Researcher: The target is a RelE/StbE family addiction module toxin from Parabacteroides.

Target sequence: MEYIVKWMPIAQLDLEDIYQFYLSKSEQVANDIWNRLLESADPLKIFAYAGPVEPLLANREKEYHSLVVEKHFKLIYYIEGNNVRITAVWDIRRDPEYLKYSIK

Starting antibody Fv, numbered sequentially along each chain: VH: EVQLVESGGGLVQPGRSLRLSCTASGFTFRIAAMSWVRQAPGKGLEWVAEIQIKQSNSHTEYAESVKGRFTISRDDSKSIVYLQMNSLRTEDTALYYCTRMVSYYDTDDGYIDNDEWVWGKGTTVTVSS VL: DIQMTQSPSSVSASVGDRVTITCRASQSVDDYFNWYQQKPGKAPKLLIYAADNLASGVPSRFSGSGSGTDFTLTISSLQPEDFASYFCQQYFDAPYTFGGGTKVEME

A model of the two together, with the target as the first chain:
Amino acid sequence: MEYIVKWMPIAQLDLEDIYQFYLSKSEQVANDIWNRLLESADPLKIFAYAGPVEPLLANREKEYHSLVVEKHFKLIYYIEGNNVRITAVWDIRRDPEYLKYSIK
Amino acid sequence: EVQLVESGGGLVQPGRSLRLSCTASGFTFRIAAMSWVRQAPGKGLEWVAEIQIKQSNSHTEYAESVKGRFTISRDDSKSIVYLQMNSLRTEDTALYYCTRMVSYYDTDDGYIDNDEWVWGKGTTVTVSS
Amino acid sequence: DIQMTQSPSSVSASVGDRVTITCRASQSVDDYFNWYQQKPGKAPKLLIYAADNLASGVPSRFSGSGSGTDFTLTISSLQPEDFASYFCQQYFDAPYTFGGGTKVEME
């Protein structure tokens, strides 16, 4: 069985923000990170539970999982039936209170 | 500055076709999903269609009222979204807006402060015999 | 499709009044929910995003609340420039449907 990976609108905006940040430095780097972040979700189509439960969001109604990608980013997601819904792309070097605030 | 400029509207007879264009600037077009929304005179807003980015196989979605008649497409090299409208009906008469969700950088941390839709000024389609 | 039921369809109010507009989604949309203001002849303007966040430049008399299926826009003290139409929208799943609108007009 294969899961449907859905990049929720806020996660798409996170990707665009990351792209624009790196674009100011190098278009090649921006393109590379963009493609790698998008591709890093592909394993979740088969292995939706590959990411552990996210400790920073453990007390939420939804069971949030995270997958570390590109060394310092996390894909934040939850599983809903046959869907993997990616709700954020989080830079782990940022203050974790911002993640807790942005995810309800 | 993010801008969306719609064109191609006009007066057409029922059963005819019309193609709308939306030219985008001020952001990286190929990484944004794009939509069309319409508003009939004196009526509310109706979402019409969406086209996703190439990495999502440019997946398209349509409102039931236009499915099978309208086709959304994009040209990433020109930063243009199209809406091909076939078999037009009088109820398709509306102001057609091109839209996307807006990202902008906060100079302090380089991330977006909000996730709003960006709207063009619209192009008017009138379907009348 | 997720249906958005907005009420009331119109409200007559005076400057200084508190105005409350509600919107209900046919299924949960979490906080993927916006409020817009539209004046005649103009494109919609974003007021509230993610259910309860004020968009840039929007006065603090506007507030949003709710999550899941039930959402509320409140104008705490109506001003002359607030006479307009207001629309809700979900962006949880396509089609990103709108509510039917609420016209706020001078009493």
């Amino acid at each position: 069985m294969e899961y449907i990976v859905k990049w929720m609108p806020i996660a798409q905006l996170d990707l665009e923000d990351i792209y624009q940040f790196y674009l100011s430095k190098s278009e090649q780097v921006a393109n590379d990170i963009w493609n790698r972040l998008l591709e890093s979700a592909d394993p979740l189509k088969i292995f939706a539970y590959a990411g552990p439960v996210e400790p920073l969001l453990a007390n939420r109604e939804k069971e949030y999982h995270s997958l570390v990608v590109e060394k310092h980013f996390k894909l934040i997601y939850y599983i809903e039936g046959n869907n993997v819904r990616i709700t954020a792309v989080w830079d782990i070097r940022r203050d974790p209170e911002y993640l807790k605030y942005s995810i309800k | 500055e993010v801008q969306l400029v719609e064109s191609g509207g006009g007066l057409v007879q029922p059963g005819r076709s019309l193609r709308l264009s939306c030219t985008a600037s001020g952001f990286t077009f190929r990484i944004a999903a794009m939509s069309w929304v319409r508003q009939a005179p004196g009526k509310g807003l109706e979402w019409v269609a969406e086209i996703q980015i190439k990495q999502s196989n440019s997946h398209t979605e349509y409102a039931e009222s236009v499915k099978g008649r309208f086709t959304i497409s994009r040209d990433d090299s020109k930063s243009i979204v199209y809406l091909q409208m076939n078999s037009l009906r009088t109820e398709d008469t509306a102001l057609y807006y091109c839209t996307r969700m807006v990202s902008y950088y906060d100079t302090d941390d380089g991330y977006i402060d909000n996730d709003e839709w960006v709207w063009g000024k619209g192009t008017t389609v009138t379907v009348s015999s | 499709d997720i249906q958005m039921t907005q009420s009331p369809s119109s409200v007559s109010a005076s400057v200084g009044d508190r105005v409350t507009i509600t919107c209900r989604a046919s299924q949960s949309v979490d906080d993927y929910f916006n409020w817009y203001q539209q004046k005649p002849g103009k494109a919609p303007k974003l007021l509230i995003y993610a259910a309860d966040n004020l968009a840039s430049g929007v006065p603090s008399r506007f507030s949003g609340s709710g999550s899941g299926t039930d959402f509320t826009l409140t104008i705490s003290s109506l001003q002359p420039e607030d006479f307009a139409s207001y629309f809700c929208q979900q962006y949880f799943d396509a089609p990103y449907t709108f509510g039917g609108g609420t016209k706020v007009e001078m009493e």

Modeller: All the structures and binding effects discussed here are computed predictions, not laboratory measurements.

Researcher: In what direction, if any, would VH R100Y move binding?

Modeller: Downward, by prediction. VH Arg100 forms a salt bridge with target Glu16, and the tyrosine design has no reliable pose. Losing the positive charge opposite that acid is the likely cost. The starting design remains the running best.

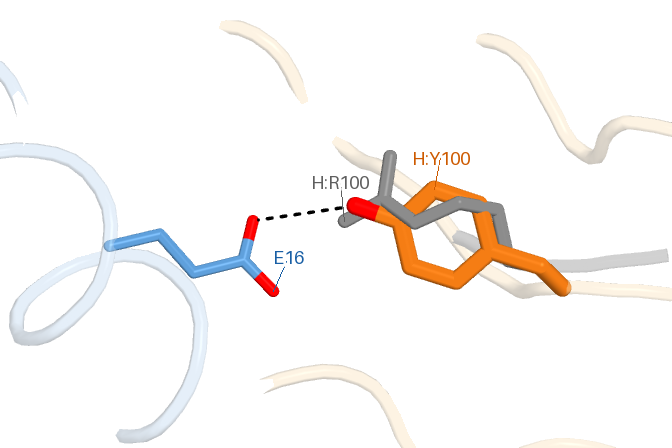
VH R100Y beside target Glu16, with the old side chain gray, the new one orange and target residues blue. Dashes in these pictures mark polar contacts in a single prediction; the discussion ignores those that don't recur across predictions.

Researcher: Tell me whether VL F92Q affects binding.

Modeller: It seems to: predicted binding weakens sharply. VL Phe92 rests against target Met8 and Arg85, whereas with glutamine the binder cannot be placed with confidence. A flexible amide probably cannot replace a broad ring against those long side chains. Phenylalanine stays.

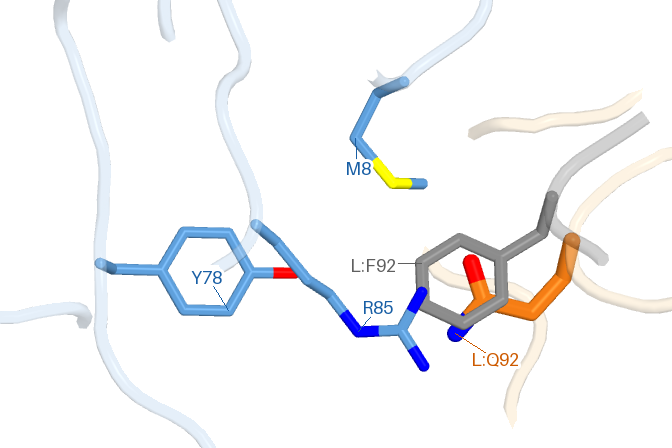
VL F92Q laid onto the earlier pose, with target Met8, Tyr78 and Arg85.

Researcher: Would VH Y105F with VL F92R bind better or worse than the running best?

Modeller: Far worse, as modelled, so neither is kept. VH Tyr105 lies against target Asp17, and phenylalanine removes its hydroxyl. Arginine at VL 92 removes the ring and could repel target Arg85. The new pose is uncertain, and the two effects cannot be separated.

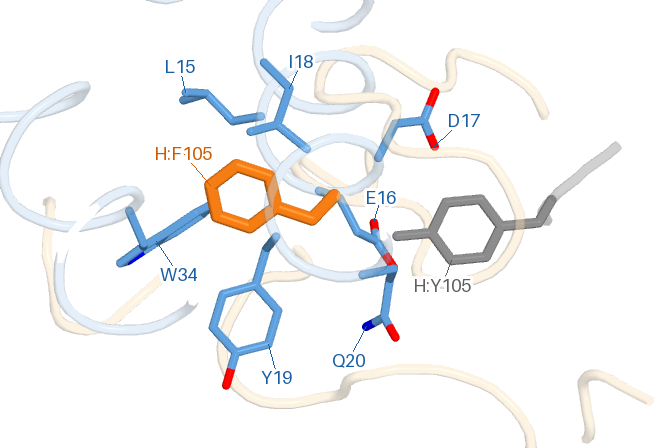
VH Y105F laid onto the earlier pose, with target residues including Glu16, Asp17 and Gln20.

Researcher: Which way, if any, would VH Q55S move binding?

Modeller: Steeply downward in the prediction. VH Gln55 leans on target Leu38, and serine may be too short to reach it. With no dependable pose for this design, the size of the drop is unexplained. Glutamine stays.

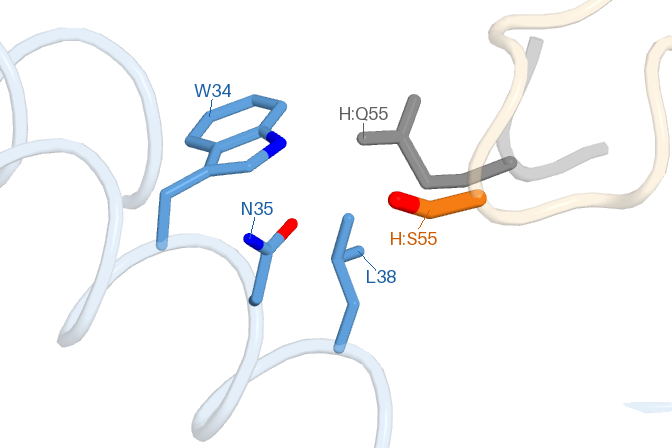
VH Q55S with target Trp34, Asn35 and Leu38.

Researcher: Tell me whether VH Y111F with VL Y32V affects binding.

Modeller: It seems to: computed binding is much weaker, and both are dropped. VH Tyr111 has no consistent partner here, while VL Tyr32 covers target Met8, Pro9 and Ile10. Valine plausibly covers too little of that patch, but the changes come together and yield no trustworthy pose.

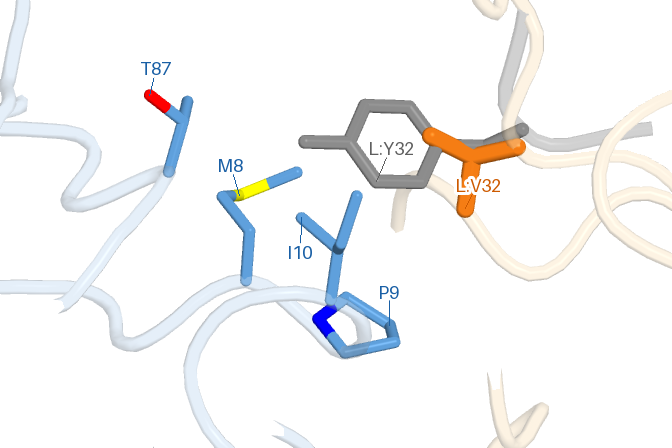
VL Y32V with target Met8, Pro9, Ile10 and Thr87.

Researcher: Would VL Y91S bind better or worse than the running best?

Modeller: Neither; it is predicted to bind about the same. VL Tyr91 sits against target Pro9, which serine only grazes. VL Tyr32 loses target Ile10, but VL Tyr49 picks it up and VH Val102 meets target Leu13, perhaps compensating. The starting design still stands.

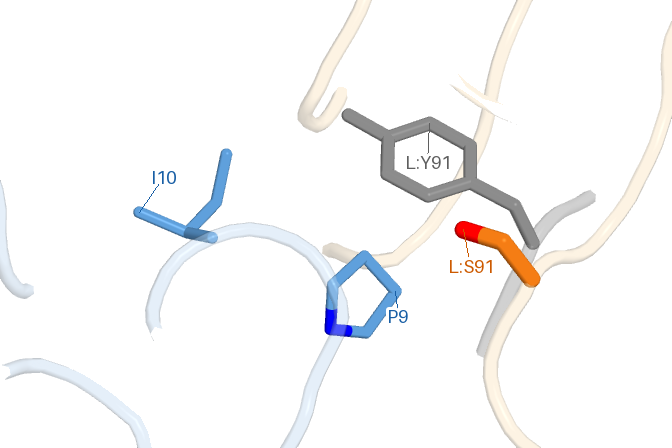
VL Y91S with target Pro9 and Ile10.

Researcher: In what direction, if any, would VH D113R move binding?

Modeller: Upward, the prediction says. VH Asp113 has no lasting contact, whereas arginine forms salt bridges with target Asp14 and Asp17 and a hydrogen bond to the backbone of target Ile10. Reversing the charge appears to suit this acidic helix face. VH Ser103 also gains a hydrogen bond to target Asp17, while VL Tyr32 loses target Pro9. This becomes the running best.

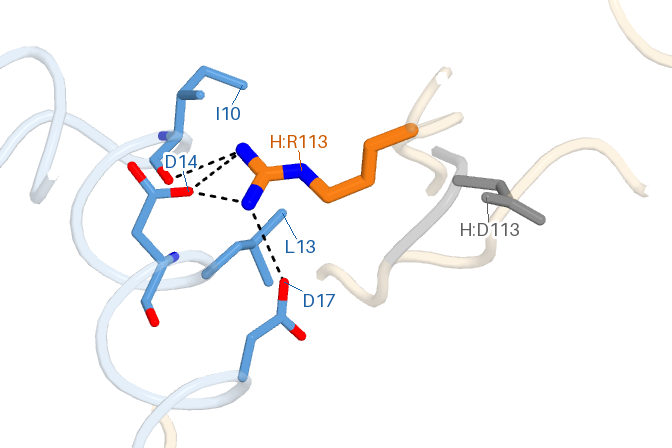
VH D113R with target Ile10, Leu13, Asp14 and Asp17.

Researcher: Tell me whether VH M101L with VH D115L affects binding.

Modeller: It seems to: predicted binding improves greatly. VH Leu101 keeps methionine's contact with target Leu13. In the running best, VH Asp115 lies against target Ile10 and Leu13; leucine touches only Ile10 but takes a charge off that hydrophobic surface, which may help.

VH Tyr111 also gains a hydrogen bond to target Asp95 and contact with target Glu97 and Tyr101, while the hydrogen bonds just gained by VH Ser103 and Arg113 disappear. Neither leucine can be credited alone, and both carry forward.

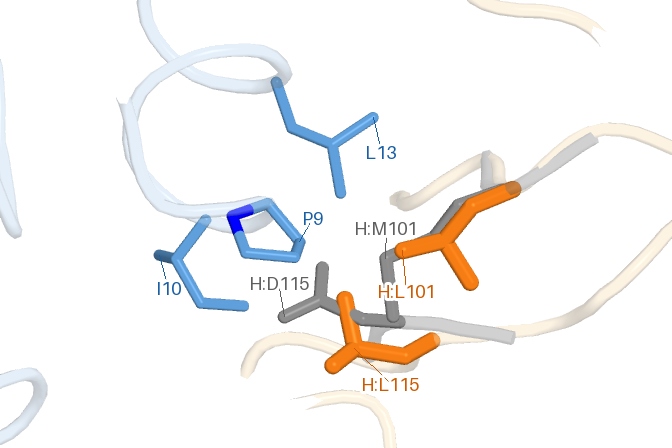
VH D115L and M101L with target Pro9, Ile10 and Leu13.

Researcher: Would VH R30L, Q55N and L101R with VL Y32W bind better or worse than the running best?

Modeller: Worse, as computed. VH Leu30 loses arginine's hydrogen bonds to target Tyr19 and Asn31. VH Gln55 by now touches target Trp34 and Leu38 and hydrogen-bonds to target Asn35, all of which the shorter asparagine gives up. VH Arg101 leaves target Leu13 for Pro9 and Gln12, and VL Trp32 trades target Pro9 for Thr87. The lost hydrogen bonds may outweigh the new contacts. None of these changes is kept.

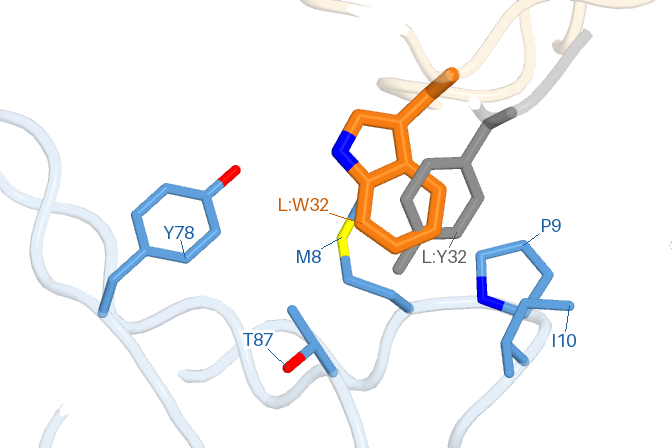
VL Y32W with target Met8, Pro9, Ile10, Tyr78 and Thr87.

Researcher: Which way, if any, would VH S103A and I112S with VL Y32E and F92Y move binding?

Modeller: Far downward in the prediction, and the pose shifts. VL Glu32 abandons target Met8, Pro9 and Ile10 for a salt bridge with target Lys62 and a hydrogen bond to target Tyr78. VL Tyr92 leaves target Met8 and hydrogen-bonds to target Glu80. VH Ala103 settles on target Ile10 and Leu13, and VH Ser112 loses a faint contact with target Tyr101. The new polar bonds apparently do not repay the lost aromatic packing, though no change is isolated. The running best holds.

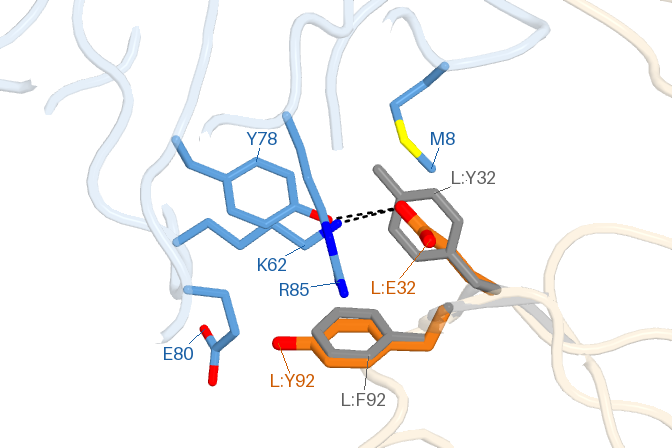
VL F92Y and Y32E, with the old binder laid onto the new pose, near target Met8, Lys62, Tyr78, Glu80 and Arg85.

Researcher: Tell me whether VH T28I, S56L and I112T with VL Y91F affect binding.

Modeller: They seem to: modelled binding improves. VH Ile28 keeps threonine's contact with target Tyr19 and adds target Leu23. VH Leu56 reaches target Trp7 and Leu38, where serine has no stable partner. VL Phe91 keeps target Pro9 and adds Ile10, while VH Thr112 makes no regular contact.

Elsewhere, VH Tyr105 gains a hydrogen bond to target Asp17, and VH Tyr111 loses target Asp95, Glu97 and Tyr101. Wider hydrophobic coverage probably explains the gain, which belongs to the group. All four carry forward.

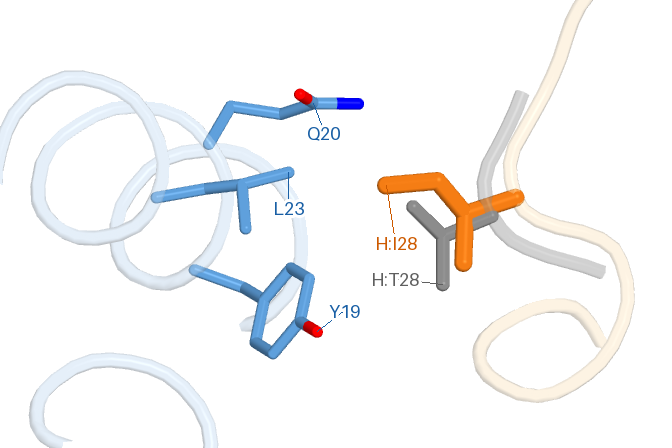
VH T28I with target Tyr19, Gln20 and Leu23.

Researcher: Would VH S103W bind better or worse than the running best?

Modeller: Neither; expected binding is about the same. VH Ser103 only brushes target Leu13 and Asp17, while tryptophan lies against target Ile10 and Leu13. The contacts do not explain why that extra packing brings no benefit. Serine stays.

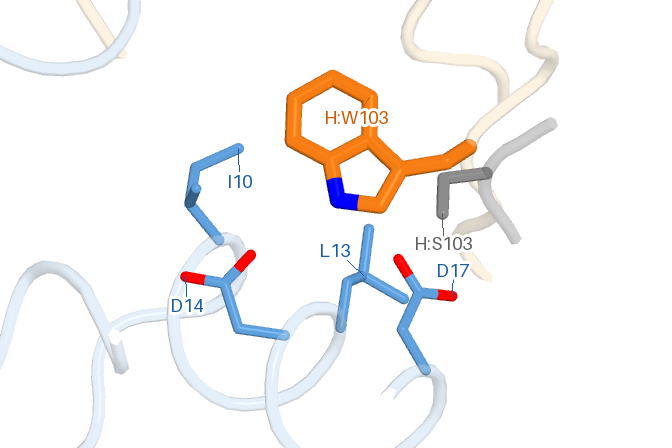
VH S103W with target Ile10, Leu13, Asp14 and Asp17.

Researcher: In what direction, if any, would VL A50M move binding?

Modeller: No direction; predicted binding stays roughly put. VL Ala50 makes a backbone hydrogen bond with target Lys104, and methionine touches target Ile10 instead. It may be an even trade, and alanine remains.

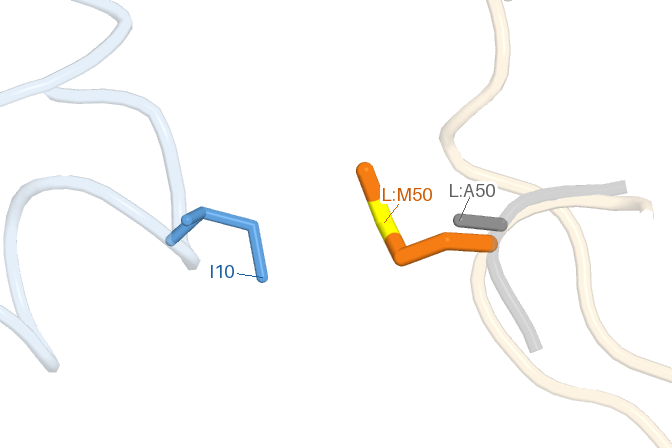
VL A50M with target Ile10.

Researcher: Tell me whether VH R30G with VH I31V affects binding.

Modeller: It doesn't appear to in the prediction. VH Val31 preserves isoleucine's packing against target Glu16, Tyr19 and Trp34. VH Gly30 loses the hydrogen bonds to target Tyr19 and Asn31 and merely skims target Trp34. Those bonds therefore look dispensable here, which weakens them as an explanation for the earlier design containing VH R30L. Neither change is adopted.

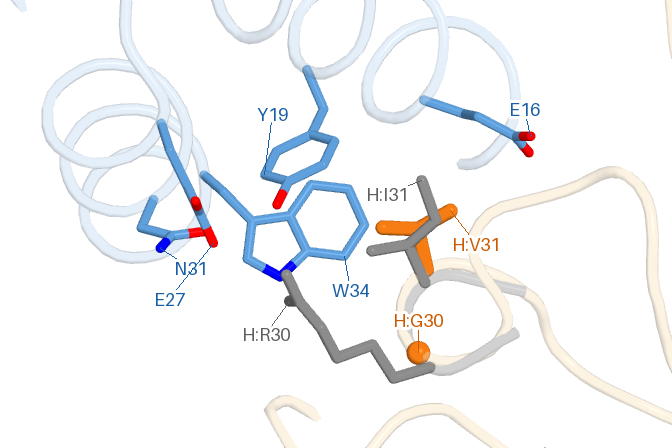
VH I31V and R30G with target Glu16, Tyr19, Glu27, Asn31 and Trp34.

Researcher: Would VH R30Y, L56W and R100Y with VL D30Y bind better or worse than the running best?

Modeller: Far worse, by prediction. VH Trp56 keeps leucine's partners and adds target Gln12, Leu15, Trp34 and a hydrogen bond to target Glu16. VH Tyr30 exchanges arginine's hydrogen bonds for contact with target Leu23. VH Tyr100 loses the salt bridge to target Glu16, and VL Tyr30 loses the one to target Lys62, though it still touches that lysine and bonds to target Glu80.

Hydrogen bonds from VH Gln55 to target Asn35 and VH Tyr105 to target Asp17 also go. The lost charge pairs are a plausible cause, since VH R100Y is unfavorable alone. These changes are discarded.

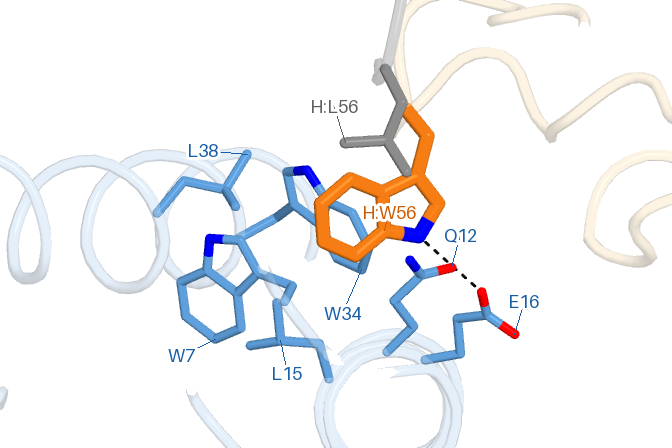
VH L56W, with the old binder laid onto the new pose, near target Trp7, Gln12, Leu15, Glu16, Trp34 and Leu38.

Researcher: Which design ranks highest overall?

Modeller: The one carrying VH T28I, S56L, M101L, I112T, D113R and D115L with VL Y91F. It is predicted to bind far better than the start, with a confidently modelled interface.

Its sequence: VH: EVQLVESGGGLVQPGRSLRLSCTASGFIFRIAAMSWVRQAPGKGLEWVAEIQIKQLNSHTEYAESVKGRFTISRDDSKSIVYLQMNSLRTEDTALYYCTRLVSYYDTDDGYTRNLEWVWGKGTTVTVSS VL: DIQMTQSPSSVSASVGDRVTITCRASQSVDDYFNWYQQKPGKAPKLLIYAADNLASGVPSRFSGSGSGTDFTLTISSLQPEDFASYFCQQFFDAPYTFGGGTKVEME

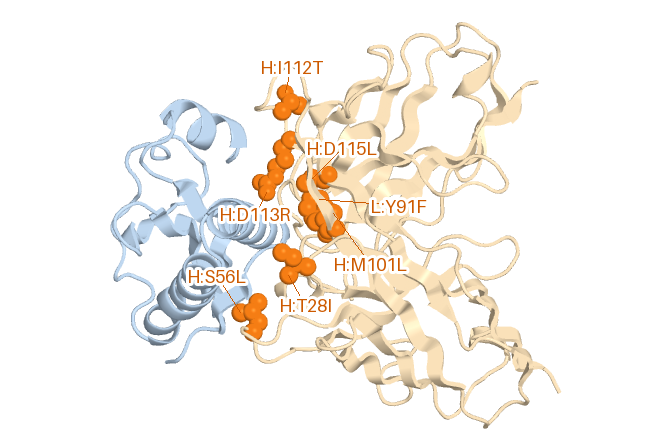
The whole final complex, with the target pale blue, the binder pale orange and side chains that differ from the start as orange spheres.

Researcher: What does this target want from a binder?

Modeller: The predictions favor positive charge facing its acidic helix: VH Arg100 at target Glu16, and VH Arg113 at target Asp14 and Asp17. Single changes also support VL Phe92 against target Met8 and Arg85, and a long polar glutamine at VH 55 beside target Trp34, Asn35 and Leu38.

Grouped changes suggest aliphatic side chains at VH 101 and 115 over target Leu13 and Ile10, at VH 28 by target Tyr19 and Leu23, and at VH 56 by target Trp7 and Leu38. They also favor keeping VL Tyr32 over target Met8 and Pro9. VL Asp30, Asp31, Asp52 and Asp93 pair with basic target residues, though none is changed alone. VH 30, 31 and 103 and VL 50 and 91 tolerate some substitution.

The predictions disfavor removing the charge at VH 100, shortening VH 55, or replacing the rings at VL 32 and 92 with small or polar side chains. Extra contact alone is no promise of better predicted binding.